An aspartate on one of the target's helices puts a negative charge in the middle of this binding site, with a leucine one turn away and a histidine one turn in the other direction. The target is a transcriptional regulator from Actinomycetes, possibly just one domain of it, and the binder is a 120-residue nanobody. All structures and binding effects here are computed, and only experiments could confirm them.

Target sequence: MPRETIETVARSRAITAAAVLQQLVDLRAYPHRHLAVAAYAPGGDSISQALAAADYLSHTGWELINVTEVGSSRTLHAIMRRR

Starting nanobody: EVQLVESGGGLVQAGGSLRLSCAASGFTVSSYIMYWYRQAPGKEREWVAAILRNGGTVYADSVKGRFTISRDNSKNTVYLQMNSLKPEDTAVYYCNVLDVTNIRNLKSYWGQGTQVTVSS

In silico complex, binder last:
């Protein structure tokens, strides 16, 4: 269970929806214009977490530009762009 | 009391169209992200579409270009227009809202569902 940090998020350009919703990473230091919010959940709940995270971020200068499925798994990415 | 009531399901031939409605009460649909999900027999429930508070829409890859989510705020109702229907779209369709007031304890509300059956 690796701990997400601003350094790992900046390197991967991705953050979990859980880390966004639990406010575990201060994204003010994130240096890129685009950020993927990743969610995985069996049973179809993963989009709810990803879109809840995207909605939370939309109040802090981000906008949702796309949602995409990654691979054959139920991993979903909400692609965010800094305004 | 939050309630969601789906309607508009039925039997339709492949290639046909159907419009589902989700009438909401107890909250304002434009104040929340509204979702459509579906569940086919023997399968896990899967996400279909969402409409964001700002009116933006997002879709699962399997329905992009065929389905359109929309809402009518004066009727407090969300719609799913389903075109070019395939037998694989056969499922019970559910309307859903996620209450994000407490981001550490998200609460979902579901309708009872409406059956869509696409015959070949």

Residues are numbered sequentially along each chain, without an antibody numbering scheme. The aspartate is target Asp55, which shares its helix with Ser48, Leu51 and His59. Neighboring strands contribute Leu64, Val67 and Glu69. Every swap is made in the nanobody, and each mutant is compared with the baseline, the best design up to that point.

## Valine at 33

What does p.Ile33Val do in CDR1? The mutant ranks far better and becomes the baseline. Ile33 lies against target Leu51 and Asp55, whereas valine, one carbon shorter, keeps only Asp55. Elsewhere, binder Trp47 gains target Leu51 and Leu76, and binder Leu52 reaches Asp55, although binder Tyr37 leaves target Ile47. The smaller side chain may let its neighbors settle more closely onto the target.

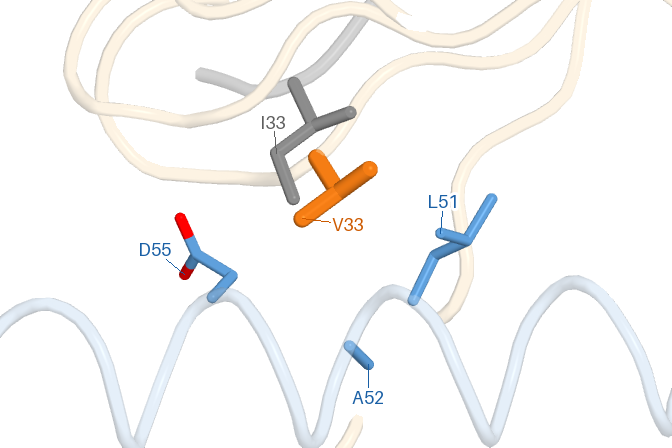
The p.Ile33Val swap near target Leu51, Ala52 and Asp55, with the old side chain gray, the new one orange and target residues blue. These views use one predicted model apiece and draw its polar contacts as dashes; the text follows the consensus of the predictions, so the two can differ.

## Isoleucine at 98

How does p.Leu98Ile fare in CDR3? It ranks worse, so leucine stays. Leu98 rests on target Ser48 and Gln49, while isoleucine keeps Ser48 but trades Gln49 for Asp45. The two side chains have the same size and similar hydrophobicity, which suggests that the position of the branch matters here.

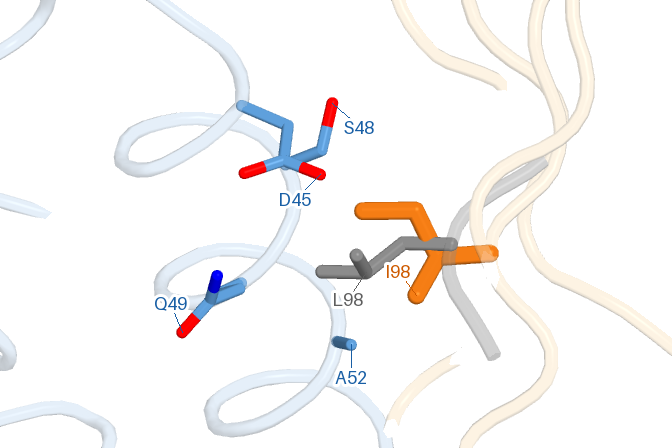
The p.Leu98Ile swap with target Asp45, Ser48, Gln49 and Ala52.

## Glutamate at 52

What follows from p.Leu52Glu in CDR2? Predicted binding is much weaker, and the swap is dropped. Binder Leu52 sits against target Asp55, but the mutant yields no reliable model of the complex. Repulsion between the new carboxylate and Asp55 is a plausible contributor, though there are no contacts to check it against.

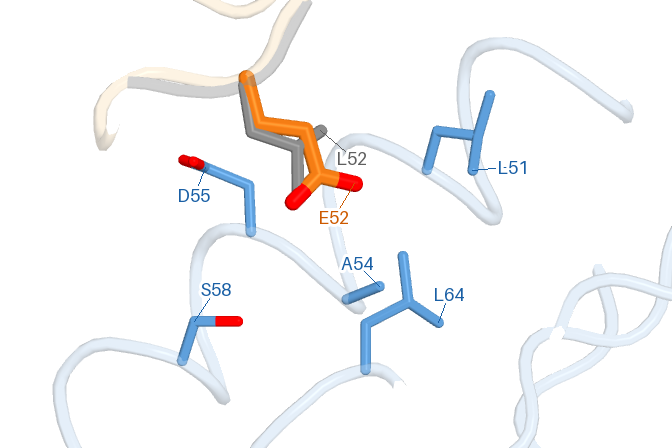
The p.Leu52Glu mutant overlaid on the baseline pose, near target Leu51, Asp55 and Leu64.

## Proline at 103

What is the effect of p.Ile103Pro in CDR3? It is predicted to be helpful and joins Val33 in the baseline. Before the swap, Ile103 touches target Gln22. Proline covers both Leu21 and Gln22, and binder Arg104 also comes to rest on Gln22. Because proline's ring restricts the backbone, it may hold the loop in a shape that suits this helix.

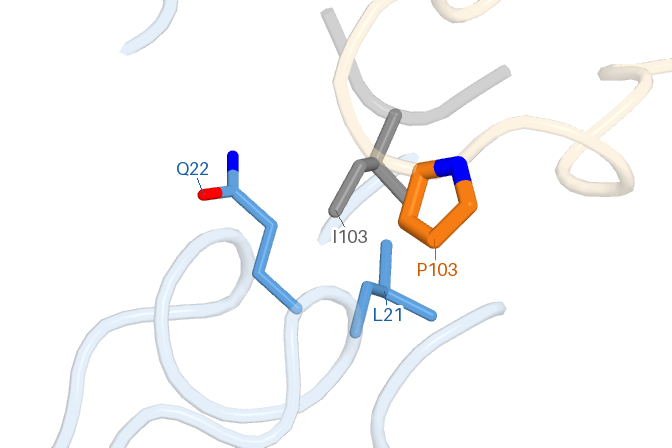
The p.Ile103Pro swap beside target Leu21 and Gln22.

## Phenylalanine at 52

How does the calculation treat p.Leu52Phe? It strongly disfavors the mutant, and leucine is kept. Binder Leu52 leans on target Asp55, but with phenylalanine the nanobody cannot be placed with confidence. Since this replacement is uncharged and still hydrophobic, the likely difficulty is fitting a broad, rigid ring against the helix.

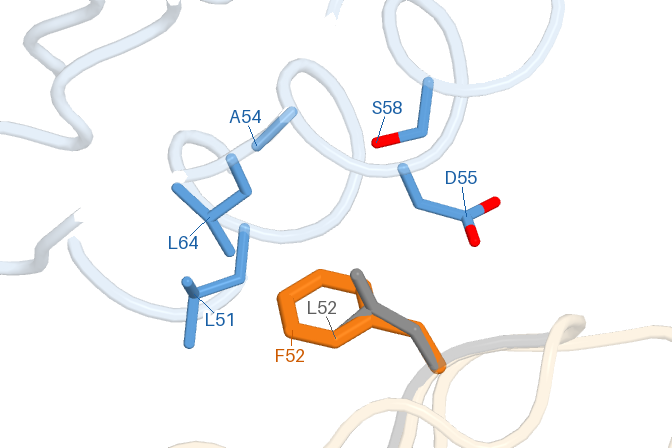
The p.Leu52Phe mutant superimposed on the baseline pose, with target Leu51, Asp55 and Leu64.

## Aspartate at 35

Where does p.Tyr35Asp leave the design? This CDR1 mutant ranks far worse and is set aside. Tyr35 lies on target Ser48 and Leu51 and hydrogen-bonds to the backbone of target Ser48 and Ala52. The mutant has no trustworthy pose. Aspartate is probably too short to make those bonds, and it would put a charge where a ring covers a leucine.

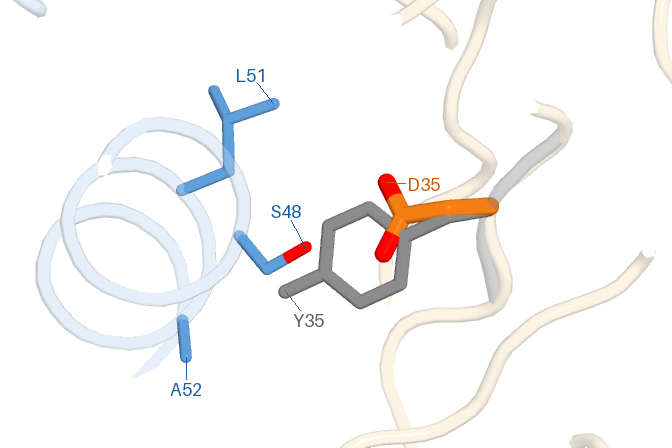
The p.Tyr35Asp mutant laid over the baseline pose, beside target Ser48, Leu51 and Ala52.

## Tyrosine at 52

What comes of p.Leu52Tyr? It is predicted to be very harmful, so the baseline stands. Where leucine meets target Asp55, tyrosine leaves the binding arrangement uncertain. Its hydroxyl could in principle bond to an aspartate, but it fares like phenylalanine, which supports the idea that a ring fits poorly here.

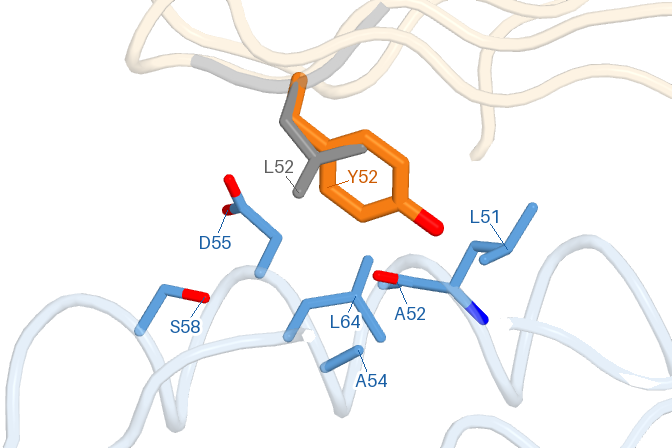
The p.Leu52Tyr mutant overlaid on the baseline pose, near target Leu51, Asp55 and Leu64.

## Aspartate at 98

How does p.Leu98Asp compare with the baseline? Predicted binding is far weaker, and the swap is not kept. Leu98 covers target Ser48 and Gln49, whereas the mutant produces no dependable complex. Aspartate branches much as leucine does, but burying its charge would be costly, and nearby target Asp45 might repel it.

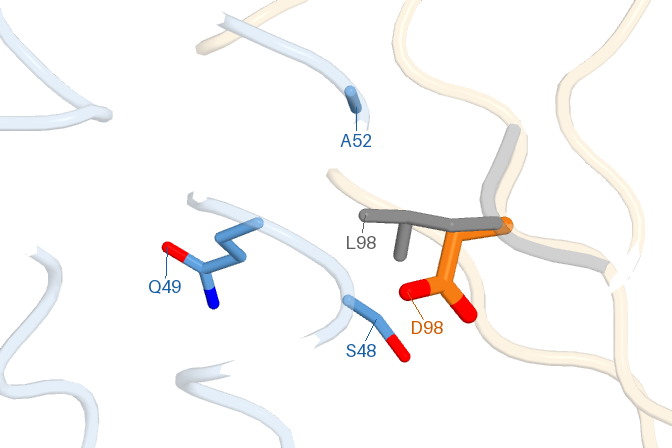
The p.Leu98Asp mutant placed on the baseline pose, with target Ser48, Gln49 and Ala52.

## Lysine at 53

What happens with p.Arg53Lys in CDR2? The mutant ranks far worse, and arginine remains. Arg53 lies along target Asp55 and His59, forming a salt bridge and a backbone hydrogen bond with Asp55 and a hydrogen bond with His59. Lysine preserves the Asp55 interactions but loses His59 altogether, and binder Asp61 loses its backbone hydrogen bond to target Glu69. Positive charge alone seems insufficient: arginine's flat guanidinium group can engage both helix residues at once.

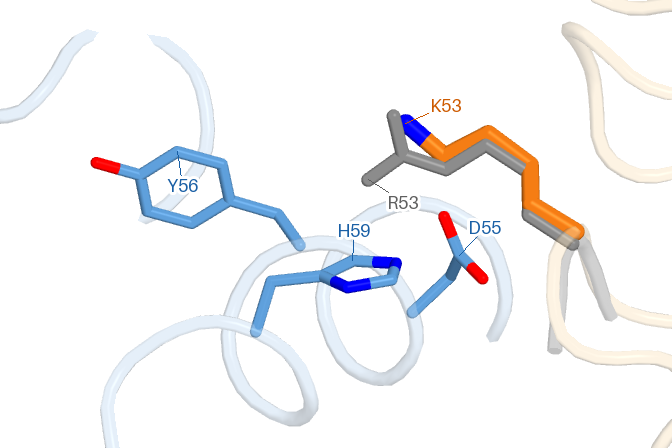
The p.Arg53Lys swap with target Asp55, Tyr56 and His59.

## Tryptophan at 35

How is p.Tyr35Trp judged? It is heavily disfavored by the calculation and goes no further. Tyrosine fits against target Ser48 and Leu51 while bonding to the helix backbone, but the tryptophan mutant has no convincing pose. The larger ring lacks the hydroxyl and may crowd the helix, so being aromatic is apparently not enough.

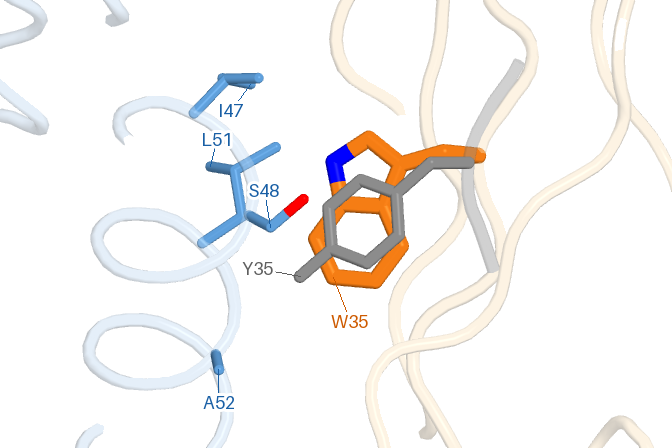
The p.Tyr35Trp swap among target Ile47, Ser48, Leu51 and Ala52.

## Arginine at 98

What does p.Leu98Arg bring? Much weaker predicted binding, which leaves the baseline unchanged. Leucine's fit on target Ser48 and Gln49 gives way to a complex that cannot be modelled reliably. Arginine might have paired with target Asp45, yet both charges now fare badly here, suggesting that the spot suits a compact nonpolar group.

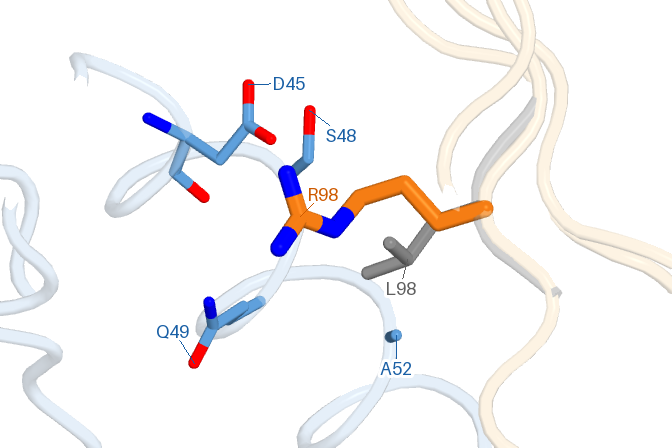
The p.Leu98Arg mutant superimposed on the baseline pose, near target Asp45, Ser48 and Gln49.

## Leucine at 56

What changes with p.Gly56Leu in CDR2? The mutant ranks better and becomes the baseline, carrying Val33 and Pro103 with it. Binder Gly56 has no lasting contact with the target, while leucine reaches target Leu64 on a strand. Adding a hydrophobic side chain plausibly extends the covered surface, though it could also affect the loop's shape.

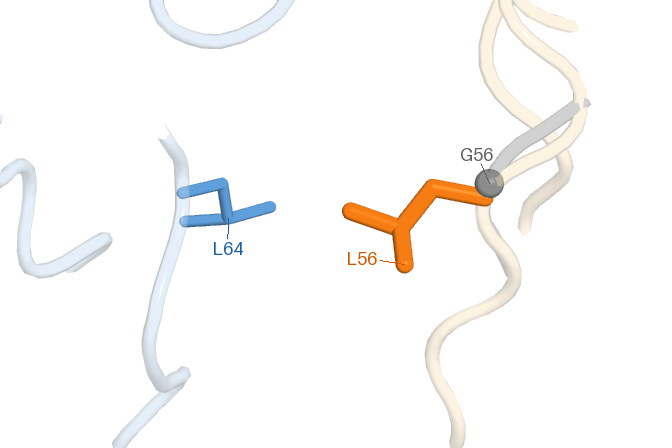
The p.Gly56Leu swap next to target Leu64.

## Histidine at 35

What is the outcome of p.Tyr35His? It is predicted to be harmful, and tyrosine is retained. Histidine still lies on target Ser48 and Leu51 and makes a hydrogen bond to Ser48, while binder Val33 picks up Leu51. However, tyrosine's bonds to the backbone of target Ser48 and Ala52 are gone. The smaller ring seems to preserve the packing without matching the reach of tyrosine's hydroxyl.

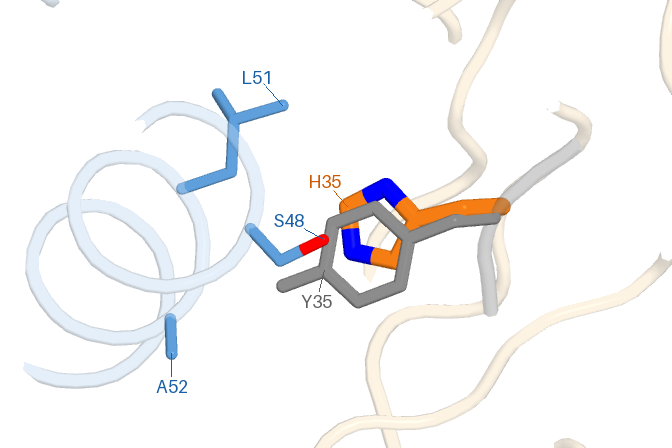
The p.Tyr35His swap beside target Ser48, Leu51 and Ala52.

## Threonine at 59

How does p.Tyr59Thr rank? This CDR2 mutant comes out about level with the baseline, which stays as it is. Binder Tyr59 only grazes target Val67, and threonine makes no consistent contact. The ring appears to contribute little to the interface.

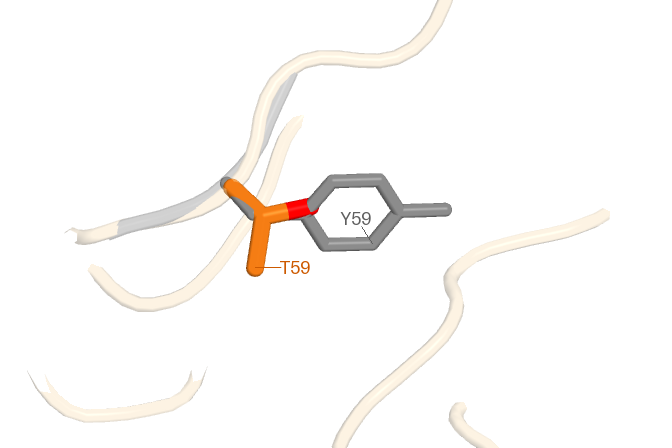
The p.Tyr59Thr swap, with no target residue close enough to draw.

## Serine at 56

What does the calculation make of p.Leu56Ser? It disfavors the swap, so binder Leu56 stays. Small, polar serine gives up the contact with target Leu64. Binder Val58 takes up Leu64 and binder Trp47 gains target Val67, but polar links are lost: binder Tyr37 to the backbone of target Ser48, binder Glu44 to target Arg74, and binder Asp61 to target Glu69. The effect seems to spread beyond the loop.

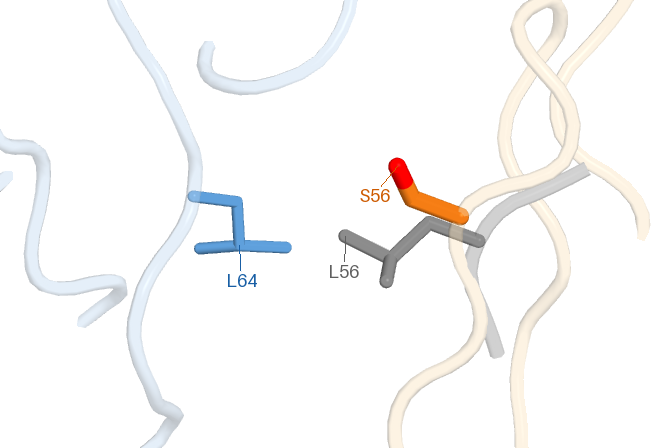
The p.Leu56Ser swap near target Leu64.

## Phenylalanine at 59

What difference does p.Tyr59Phe make? It is predicted to be harmless but offers no clear gain, and it is not adopted. Phenylalanine brushes target Val67 just as tyrosine does. Together with the threonine result, this suggests that the interface depends on neither the hydroxyl nor the ring.

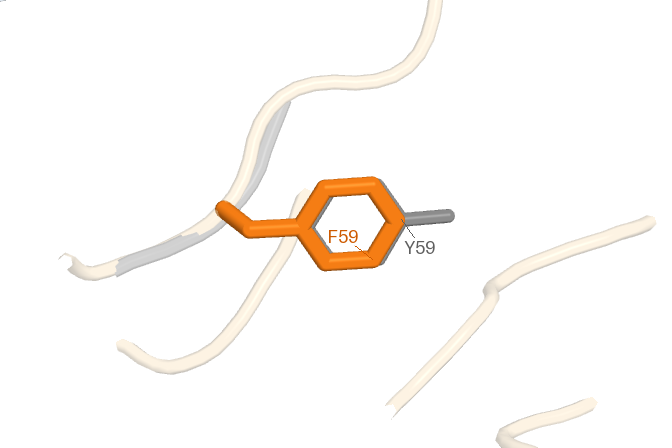
The p.Tyr59Phe swap, with no target residue within drawing range.

## Isoleucine at 56

Where does p.Leu56Ile land? It ranks about the same, and the baseline keeps leucine. Isoleucine does not maintain leucine's contact with target Leu64, so that contact alone cannot explain the results here. Leucine and isoleucine both do better than glycine or serine, which points to hydrophobic bulk, although the contacts do not reveal how it helps.

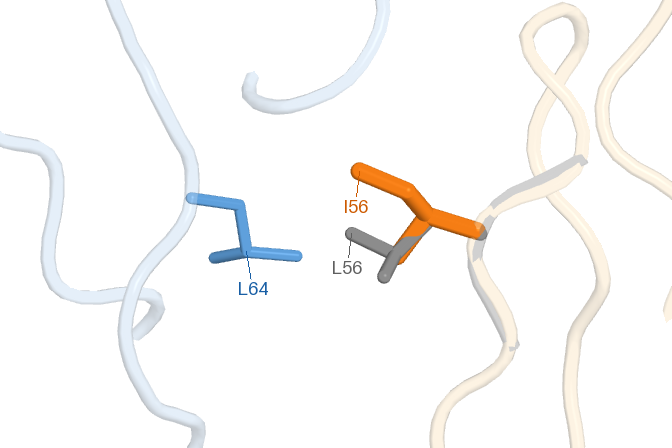
The p.Leu56Ile swap with target Leu64.

## Glycine at 98

What results from p.Leu98Gly? The mutant ranks far worse and is discarded. Without a side chain, position 98 loses target Ser48 and Gln49, and the nanobody shifts. Binder Val33 leaves target Asp55, and binder Tyr35 loses its bonds to the backbone of Ser48 and Ala52. New contacts from binder Tyr35, Leu52 and Asp61 to target Ile47, Leu51 and Glu69, respectively, do not make up for this. Leu98 may act as a brace that keeps CDR1 aligned on the helix.

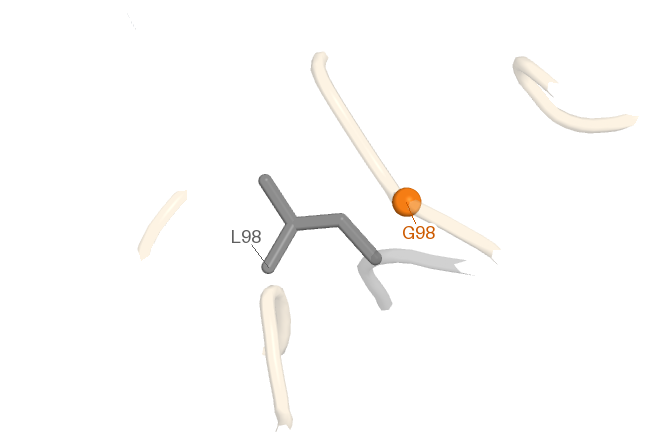
The p.Leu98Gly swap, with the earlier binder laid onto the mutant's pose and no target residue near enough to draw.

## Glutamate at 52 with leucine at 56

How does p.Leu52Glu fare now that the baseline carries Pro103 and Leu56? Predicted binding is again much weaker, and leucine is kept. Leu52 still rests on target Asp55, and the glutamate mutant again lacks a credible pose. The intervening swaps do not rescue it, consistent with a local mismatch of charge or shape.

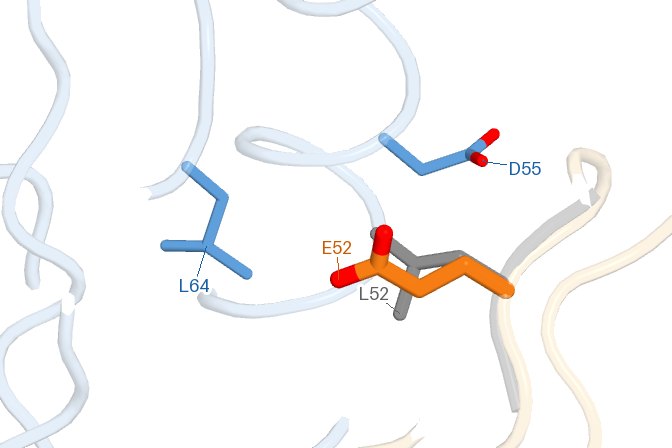
The p.Leu52Glu mutant overlaid on the baseline pose, with target Asp55 and Leu64.

## The resulting design

The best design overall is p.Ile33Val/p.Gly56Leu/p.Ile103Pro. It ranks far better than the starting nanobody, and its interface is predicted with confidence.

Final nanobody: EVQLVESGGGLVQAGGSLRLSCAASGFTVSSYVMYWYRQAPGKEREWVAAILRNGLTVYADSVKGRFTISRDNSKNTVYLQMNSLKPEDTAVYYCNVLDVTNPRNLKSYWGQGTQVTVSS

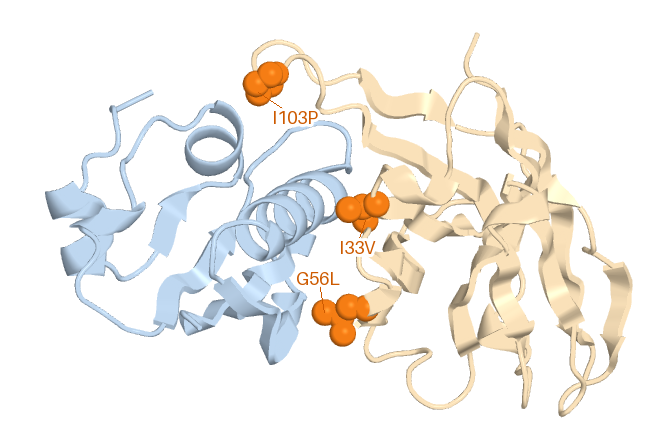
The whole final complex, with the target pale blue, the binder pale orange and the side chains that differ from the start as orange spheres.

## What this target wants from a binder

The predictions favor a close fit along the target helix from Ser48 to His59. Binder position 35 does best with tyrosine, which covers target Leu51 and bonds to the helix backbone, and position 98 with leucine, resting on target Ser48 and Gln49. Around target Asp55, they favor a small valine at 33, leucine at 52, and arginine at 53, which also reaches target His59.

At the edges, the calculation prefers proline at 103 against target Leu21 and Gln22, and leucine or isoleucine at 56. Binder position 59 tolerates both replacements tried. The modelled framework contributes too, although no swap tests it: binder Trp47 covers target Ile47, Leu51 and Leu76, binder Tyr37 bonds to target Ser48, and binder Glu44 pairs with target Arg74.

The predictions argue against glutamate or aromatic rings at 52, charged residues or glycine at 98, aspartate, tryptophan or histidine at 35, and glycine or serine at 56. Even the conservative choices of lysine at 53 and isoleucine at 98 weaken predicted binding, so along this helix the shape of a side chain appears to matter as well as its chemical class.